# Side-chain swaps in an antibody Fv against a *Clostridium perfringens* prepilin-type protein

The binder, an antibody Fv, covered a stretch of β-strands, adjoining loops and a helical patch on a prepilin-type cleavage/methylation domain-containing protein from *Clostridium perfringens*. All structures and changes in binding were computed, and none was checked experimentally.

Target sequence: YVTLDKTSNQIDFQREAKAIMNYFTESSMEASKISSIKIDNSKDSIDLTRNSTTVGLGKGDNISITFDNDELDNNIKTTFRLENEVLYYKKDNKEEFQIGQFVKDIEFNALPSGKNFNTANSIEVKIEFDTKNATPYEVSNILTFRNKK

Starting Fv: VH: QVQLQESGPGLVKPSETLSLTCTVSGGSISSSDYFWGWIRQPPGKGLEWIGSIFQNILTYYNPSLKSRVTISVDTSKNQFSLKMNSMTAADTAVYYCARDLQKLEGGMRYTGPPSPEYWGQGTLVTVSS VL: QSALTQPPSVSGAPGQRVAISCTGSSANIGRRSYVHWYQQLPRTAPKLLIYGNNQRPSGVPDRFSGSQSGTSASLVITGLQPEDEADYFCQSRKVLSPNRVFGTGTKVTVL

In silico complex, binder last:
């Protein structure tokens, strides 16, 4: 007789979501823009001026997004990379490390509605967690670029 | 308890613009917890989602209607509104406003299991000359 | 945007089991989608009955159940009661998508 604790898994996803979103919030507070979005191991970013206002993993293998501050005296970059349900974080030249797991997909939406990623003042980040056979667990947040002129 | 009430004209002439307002009571339209939406139901037919809005910064529209629909918020009156241009007889329907089923916690939106459903009573809009 | 397909009507005697199908394309129902069900009593707004394929909100009797497989979903009512006579609508949404697609509706008649 084996009992599975589904309640513990739900609490863990809420904690995972909170921790991940804190990293995104801190990155947006330091940033002035998005400088790169890469999909499926592409070496080049998508065109931030011509793509849709929404981008996510979709059917791909991975996605990454880079927050940047283009002021000459404070050129800080942070990169979030999703691969194999693990979300990685890298700040500047420091070592990349894991900040979350069980992340099935992540989607970014340029804001206000109608902006592209080059002109955006904010982004919406949406995260789907891998709940296996349970009800899907999704979170989203709006991240404002504190240093956008 | 949150309550929603639609108001606006019951008759619209073809090619004119529909303007409906939803008044929210028992809660705040400015809440960081909810989207607010419009849904319609032609007589004897199914439901069609029109669009949803979060505060004044994020609006989603049904792609098939997007070219002629605008949803907006008036925080001073605790209201949100629907404008739909170029009305035709096919647009005759009961129009509902609703609070989005999603719940937020700590400023994060959870798009999984919905919160309790809140719909207005609906208002019939007829498009006729 | 195509509506989800439901039978126009089903009927049953009190105490019987009825099932309502909801079928879409893979663009509307499939992996990584939610299907919700609404009950609409005459001259009232729809009420949420089942969410997330198979979850019941508080206050919904356990004789209502939902499931989703492939491009189809199903609402099952067991122990049919006279107050269950209503229109029933399915609604789908893909994970992360804001778009919501409703079904054509099914009238349940209690004989």
């Amino acid at each position: 007789y084996v009992t599975l604790d589904k309640t513990s898994n739900q609490i863990d996803f809420q904690r995972e979501a909170k921790a991940i979103m804190n990293y995104f919030t801190e990155s947006s507070m330091e940033a002035s823009k998005i400088s790169s979005i890469k999909i499926d191991n592409s070496k080049d970013s998508i065109d931030l001026t011509r793509n849709s206002t929404t981008v996510g993993l979709g059917k791909g293998d991975n996605i990454s997004i880079t927050f940047d501050n283009d002021e000459l005296d404070n050129n800080i970059k942070t990169t979030f990379r999703l691969e194999n349900e693990v979300l990685y974080y890298k700040k500047d030249n420091k070592e990349e490390f894991q900040i979350g797991q069980f992340v099935k997909d992540i989607e970014f939406n340029a804001l206000p509605s109608g902006k592209n990623f080059n002109t955006a003042n904010s982004i919406e980040v949406k995260i789907e967690f891998d709940t296996k056979n349970a009800t899907p667990y999704e979170v989203s947040n709006i991240l404002t670029f504190r240093n956008k002129k | 308890q949150v309550q929603l009430q639609e108001s606006g004209p019951g008759l619209v002439k073809p090619s004119e613009t529909l303007s409906l307002t939803c008044t929210v009571s028992g809660g705040s339209i400015s809440s960081s917890d909810y989207f607010w939406g419009w849904i319609r139901q032609p007589p004897g037919k199914g439901l069609e989602w029109i669009g949803s809005i979060f505060q004044n910064i994020l609006t989603y529209y049904n792609p098939s209607l997007k070219s002629r629909v605008t949803i907006s918020v008036d925080t001073s009156k605790n209201q949100f509104s629907l404008k739909m241009n170029s009305m035709t007889a096919a647009d005759t329907a009961v129009y509902y406003c609703a609070r989005d089923l999603q719940k937020l916690e700590g400023g994060m939106r959870y798009t999984g299991p919905p919160s309790p459903e809140y719909w207005g009573q609906g208002t019939l809009v007829t498009v006729s000359s | 945007q195509s509506a989800l397909t439901q039978p126009p009507s089903v009927s049953g005697a009190p105490g019987q089991r009825v099932a309502i199908s909801c079928t879409g394309s893979s663009a509307n129902i499939g992996r990584r989608s939610y299907v919700h069900w609404y009950q609409q009593l005459p001259r009232t707004a729809p009420k949420l009955l089942i969410y997330g394929n198979n979850q019941r909100p508080s206050g919904v009797p356990d004789r209502f159940s939902g499931s989703q497989s492939g491009t189809s979903a199903s609402l099952v009512i067991t122990g049919l009661q006279p107050e269950d006579e209503a229109d029933y609508f399915c609604q789908s949404r893909k994970v992360l998508s804001p778009n919501r697609v409703f079904g054509t509706g099914t009238k349940v008649t209690v004989l």

Binder residues are labelled HC (heavy chain) or LC (light chain), and unlabelled residues belong to the target. Numbering is sequential along each chain.

## Round 1: LC R32L

In the presence of LC R32L, predicted binding was greatly diminished. LC Arg32, in CDR-L1, had formed a salt bridge with Glu128 despite lying near Lys104. The leucine variant could not be placed reliably, suggesting that the bridge outweighed that repulsion. The starting design was kept.

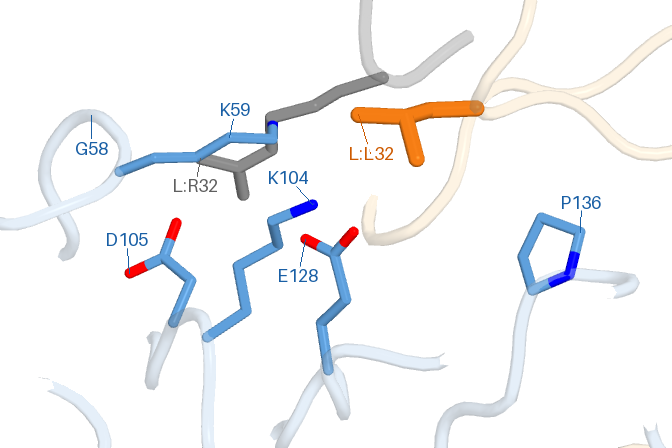
LC R32L near Lys104 and Glu128, with the old side chain gray, the new one orange and target residues blue. Dashes in these pictures mark polar contacts in a single prediction; the discussion ignores those that don't recur across predictions.

## Round 2: LC Y34G

The binder with LC Y34G was predicted to fall far short of the starting design and was dropped. LC Tyr34, also in CDR-L1, had rested against Pro136 and Glu138 and hydrogen-bonded to the latter. Glycine offers neither ring nor hydroxyl, which may explain why no dependable binding mode emerged.

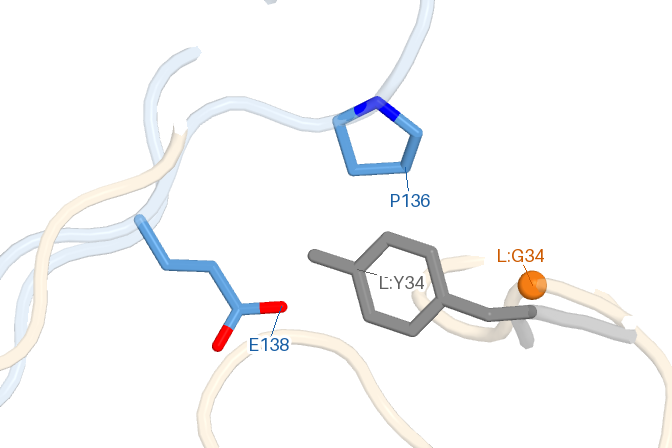
LC Y34G overlaid on the earlier pose, beside Pro136 and Glu138.

## Round 3: HC I57V, HC L58Y, LC Y34W

Against the target, the HC I57V, HC L58Y and LC Y34W variant performed worse in the calculations and was set aside. In CDR-H2, HC Ile57 had contacted Ile142 and HC Leu58 had contacted Leu111. The swaps resized both side chains and removed the LC Tyr34 hydroxyl. The resulting complex was too uncertain to single out a cause.

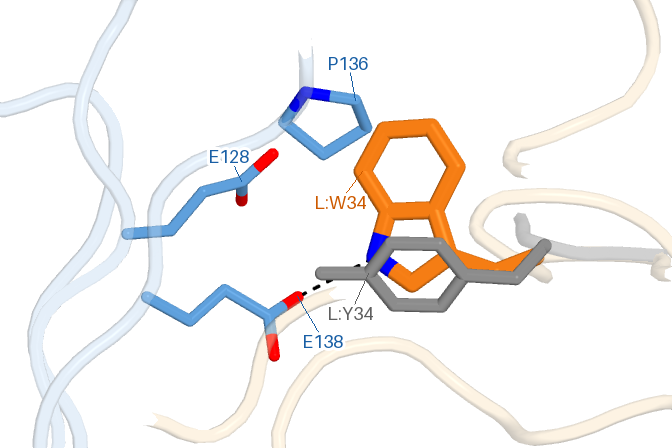
LC Y34W with Glu128, Pro136 and Glu138.

## Round 4: HC T59I, HC Y110Q

Our calculations indicated that HC T59I with HC Y110Q favored complex formation, making this the best design so far. HC Ile59 kept the hydrogen bond to Ser113, which used its backbone and so needed no threonine hydroxyl. In CDR-H3, HC Gln110 retained the tyrosine's contact with Tyr137 but lost Val139. These contacts did not explain the gain, and neither swap was isolated.

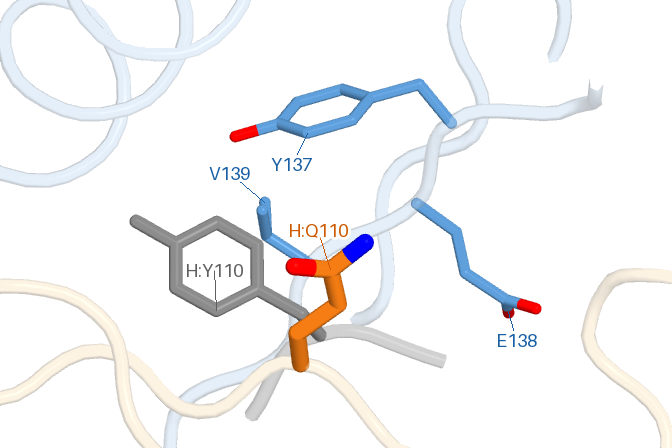
HC Y110Q beside Tyr137, Glu138 and Val139.

## Round 5: HC Y60D, HC G107K, LC R93N

We assessed HC Y60D, HC G107K and LC R93N; the binder was predicted to underperform the best design so far by a wide margin. HC Tyr60 had hydrogen-bonded to Asn109, Glu124 and Lys126, HC Gly107 had grazed Asn141, and LC Arg93 in CDR-L3 had paired with Glu138. No credible complex was obtained. Losing that salt bridge and placing an acid near Glu124 were both plausible causes, and the swaps were discarded.

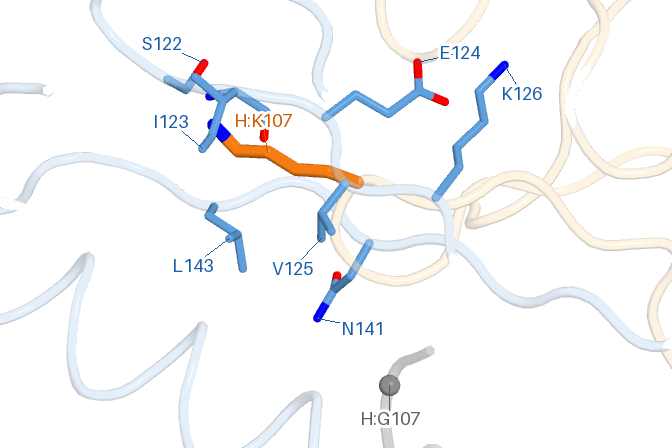
HC G107K overlaid on the earlier pose, near Glu124, Lys126 and Asn141.

## Round 6: HC I57E, HC G107L, LC V95S

Under HC I57E, HC G107L and LC V95S, predicted affinity fell sharply, and none was kept. HC Ile57 had touched Ile142 and shared a backbone hydrogen bond with Ser113, whereas glutamate made no lasting contact. HC Leu107 reached Val139. LC Ser95 exchanged valine's packing against Glu128, Pro136 and Glu138 for hydrogen bonds to Asp105 and Glu128.

The binder shifted, gaining an LC Arg31 salt bridge to Asp61, but HC Phe54 left Ile142, HC Ile59 left Ser113 and HC Met108 left Ala17. The new contacts apparently could not repay these losses.

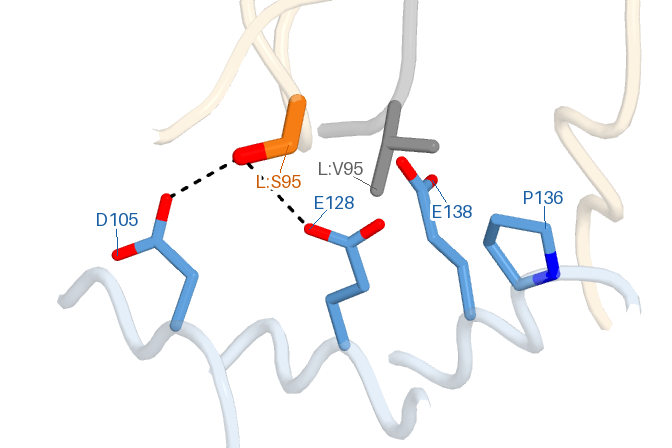
LC V95S with Asp105, Glu128, Pro136 and Glu138.

## Round 7: HC G107F

In the presence of HC G107F, predicted binding was essentially unaffected, and glycine was retained. Where glycine had skimmed only Asn141, phenylalanine also brushed Lys18, Met21, Asn22 and Thr25. The position seemed to have room for a ring without offering it a snug fit.

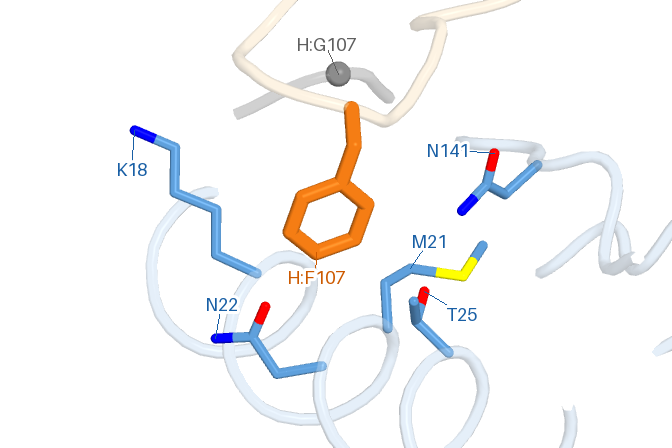
HC G107F near Lys18, Met21, Asn22, Thr25 and Asn141.

## Round 8: HC L58I

The binder with HC L58I was predicted to outbind the best design so far and replaced it. Leucine had lain against Leu111 and Glu124, while isoleucine met Leu111 and Ile142. Neighboring HC Ile57 moved from Ile142 to Leu111, and LC Arg32 gained contact with Lys104. The differently branched side chain may have fitted this hydrophobic patch better in this background.

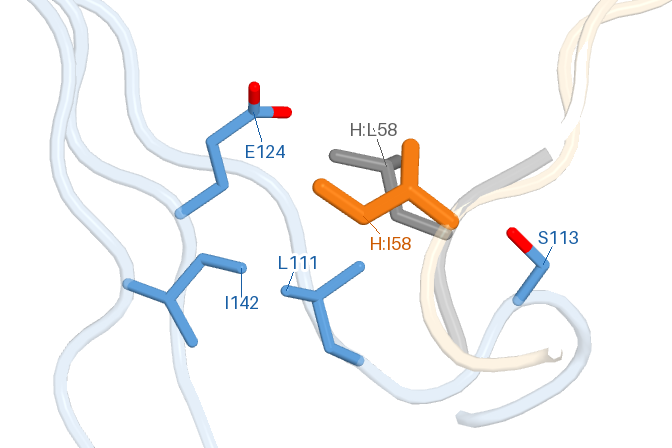
HC L58I among Leu111, Ser113, Glu124 and Ile142.

## Round 9: HC Y60K

Against the target, the HC Y60K variant performed far worse in the calculations and was not adopted. Tyrosine had hydrogen-bonded to Glu124 and Lys126. Lysine lost both bonds and sat near Lys126 without forming a salt bridge, so repulsion probably went uncompensated. HC Thr111 and LC Tyr34 also lost hydrogen bonds to Glu138.

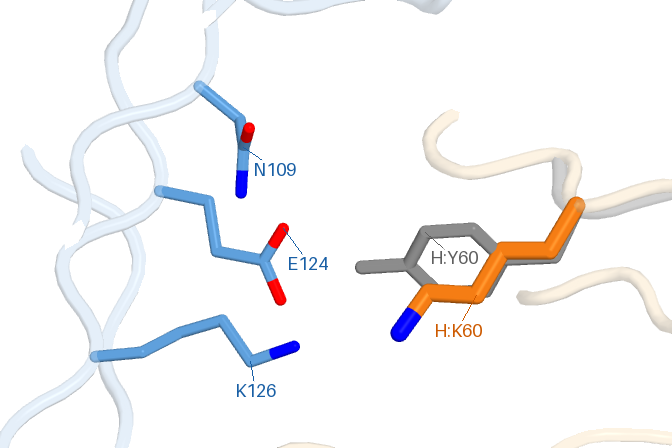
HC Y60K with Asn109, Glu124 and Lys126.

## Round 10: HC F54L, HC I58P

Our calculations indicated that HC F54L with HC I58P strongly disfavored complex formation, so both were dropped. HC Phe54 had leaned on Ile142, and HC Ile58 on Leu111 and Ile142. The variant's placement was unreliable. Smaller side chains may have left the patch poorly covered, and proline may have distorted CDR-H2.

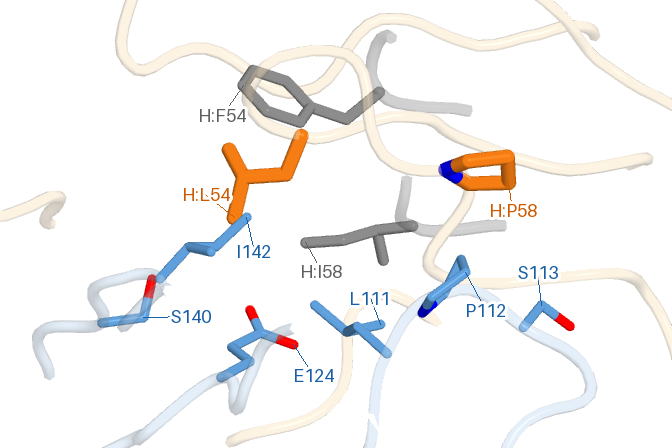
HC I58P and HC F54L near Leu111, Ser113 and Ile142.

## Round 11: HC T111G, HC P114E

We assessed HC T111G with HC P114E; the binder was predicted to outperform the best design so far and was carried forward. HC Gly111 preserved the backbone pairing with Glu138 but gave up threonine's other hydrogen bond to it and its packing against Glu138 and Ser140. Neither residue at HC 114 engaged the target consistently. HC Ile58 lost contact with Ile142, and LC Tyr34 lost its packing against Glu138. The contacts left the gain unexplained, but showed that the threonine side chain was dispensable here.

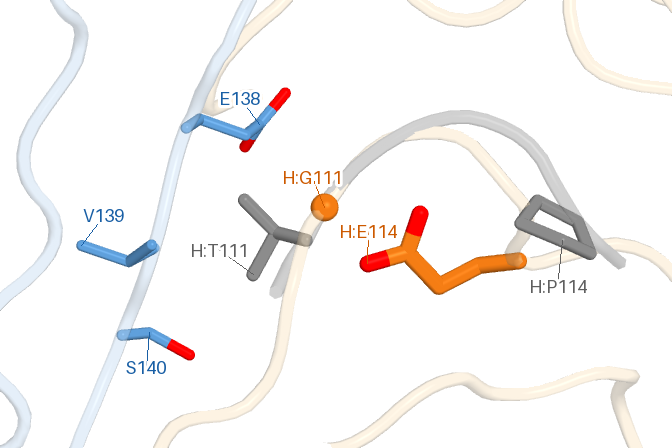
HC T111G and HC P114E, with Glu138, Val139 and Ser140.

## Round 12: HC I58L, HC Y60K, LC G30D

Under HC I58L, HC Y60K and LC G30D, predicted affinity rose, giving a new best design so far. The restored HC Leu58 spanned Leu111, Glu124 and Ile142, where isoleucine had reached only Leu111, and HC Ile57 returned to Ile142. HC Lys60 replaced tyrosine's hydrogen bonds with a salt bridge to Glu124, though it remained near Lys126. LC 30 made no persistent contact before or after.

That bridge, absent in round 9, may explain why lysine was now tolerated. The background had also changed, however, and no single swap could be credited.

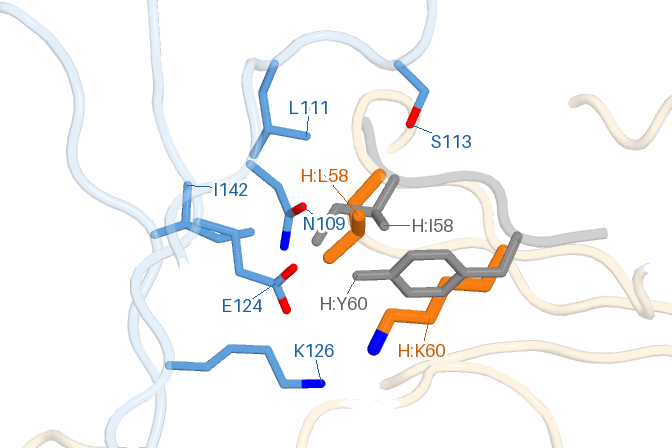
HC I58L and HC Y60K with Leu111, Glu124, Lys126 and Ile142.

## Round 13: HC K60S

In the presence of HC K60S, predicted binding was greatly diminished, and lysine stayed. Serine lost the Glu124 salt bridge and found no stable partner. The binder moved, and HC Leu58 left Ile142. Relief from Lys126 repulsion apparently did not compensate for a side chain too short to reach Glu124.

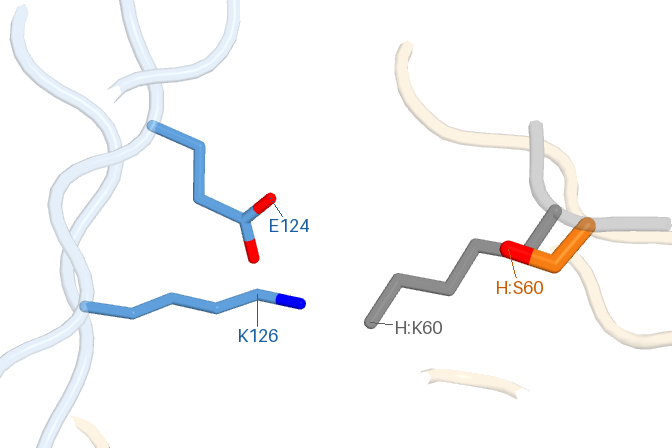
HC K60S near Glu124 and Lys126.

## Round 14: HC L58F, LC R31N, LC N53D

The binder with HC L58F, LC R31N and LC N53D was predicted to trail the best design so far by a large margin and was discarded. HC Leu58 had contacted three target residues, LC Arg31 had hydrogen-bonded to the Lys132 backbone while near Lys104, and LC Asn53 in CDR-L2 had grazed Thr135 and Pro136. No trustworthy complex emerged. Crowding by the ring or loss of the arginine's bond could have contributed.

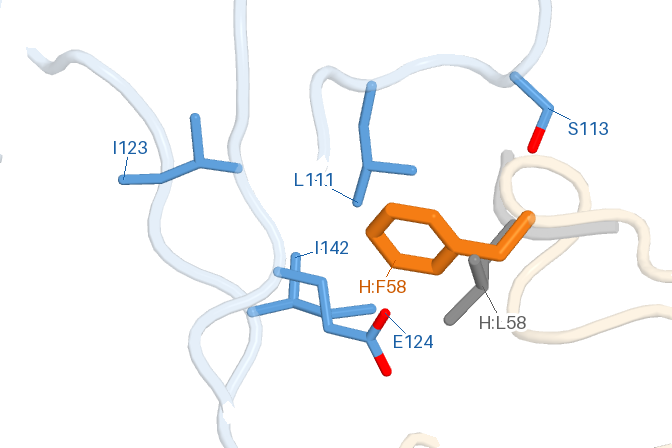
HC L58F overlaid on the earlier pose, among Leu111, Glu124 and Ile142.

## Round 15: LC S33M

Against the target, the LC S33M variant performed far worse in the calculations, so serine was kept. Both residues only skimmed Pro136. HC Ile59 lost packing with Ser113 and LC Arg32 with Lys104, while HC Gln110 gained it with Tyr137 and LC Leu96 with Glu138. These modest changes did not account for so large a drop.

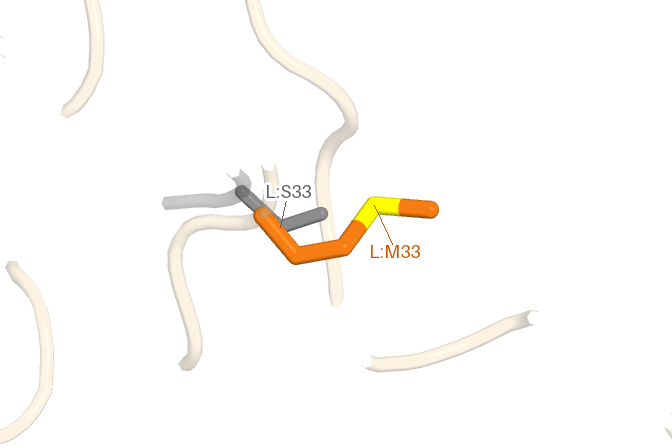
LC S33M, with no target residue close enough to be drawn.

## Round 16: HC K60V, LC R31I

Our calculations indicated that HC K60V with LC R31I strongly disfavored complex formation, and neither was adopted. The aliphatic replacements could not reproduce the salt bridge to Glu124 or the side-chain hydrogen bond to the Lys132 backbone. The binding mode was unresolved, and either loss may have mattered.

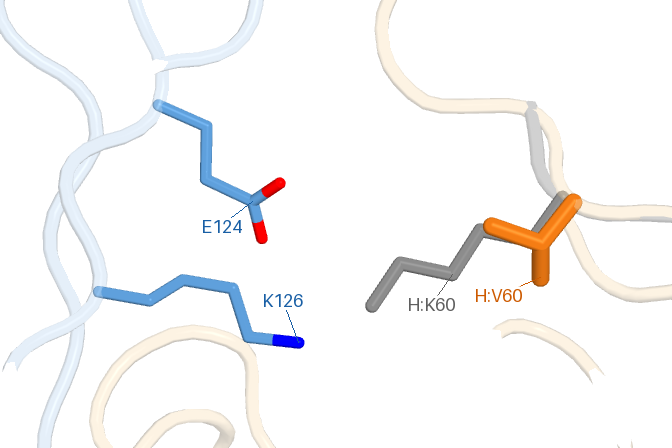
HC K60V overlaid on the earlier pose, near Glu124 and Lys126.

## Final design

The round 12 design was the overall best, with a confidently modelled interface and far better predicted binding than the start. It carried HC T59I, Y60K, Y110Q, T111G and P114E, together with LC G30D.

Final Fv: VH: QVQLQESGPGLVKPSETLSLTCTVSGGSISSSDYFWGWIRQPPGKGLEWIGSIFQNILIKYNPSLKSRVTISVDTSKNQFSLKMNSMTAADTAVYYCARDLQKLEGGMRQGGPESPEYWGQGTLVTVSS VL: QSALTQPPSVSGAPGQRVAISCTGSSANIDRRSYVHWYQQLPRTAPKLLIYGNNQRPSGVPDRFSGSQSGTSASLVITGLQPEDEADYFCQSRKVLSPNRVFGTGTKVTVL

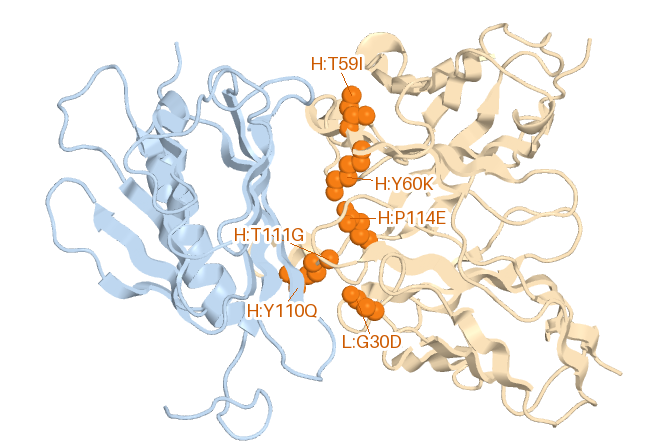
The final complex, with the target pale blue, the binder pale orange and side chains differing from the start as orange spheres.

## What the predictions favor on this target

The predictions favored hydrophobic side chains at HC 54, 57 and 58 over Leu111 and Ile142, with leucine or isoleucine at HC 58. HC Met108 covered Ala17, Lys18 and Met21, while LC Val95 and LC Leu96 lay across the strands around Glu128. Backbone hydrogen bonds linked HC 57 and 59 to Ser113, HC 109 to Ser140 and HC 111 to Glu138, tolerating side-chain changes at HC 59 and 111.

The target's glutamates suited long polar or basic partners: LC Arg32 for Glu128, LC Arg93 and LC Tyr34 for Glu138, and tyrosine or a salt-bridged lysine at HC 60 for Glu124. The calculations argued against leucine at LC 32, glycine at LC 34, methionine at LC 33, and a short residue or unpaired lysine at HC 60. Aromatics or proline at HC 58 and replacements of LC Arg31 also fared poorly, though they were tested only alongside other swaps.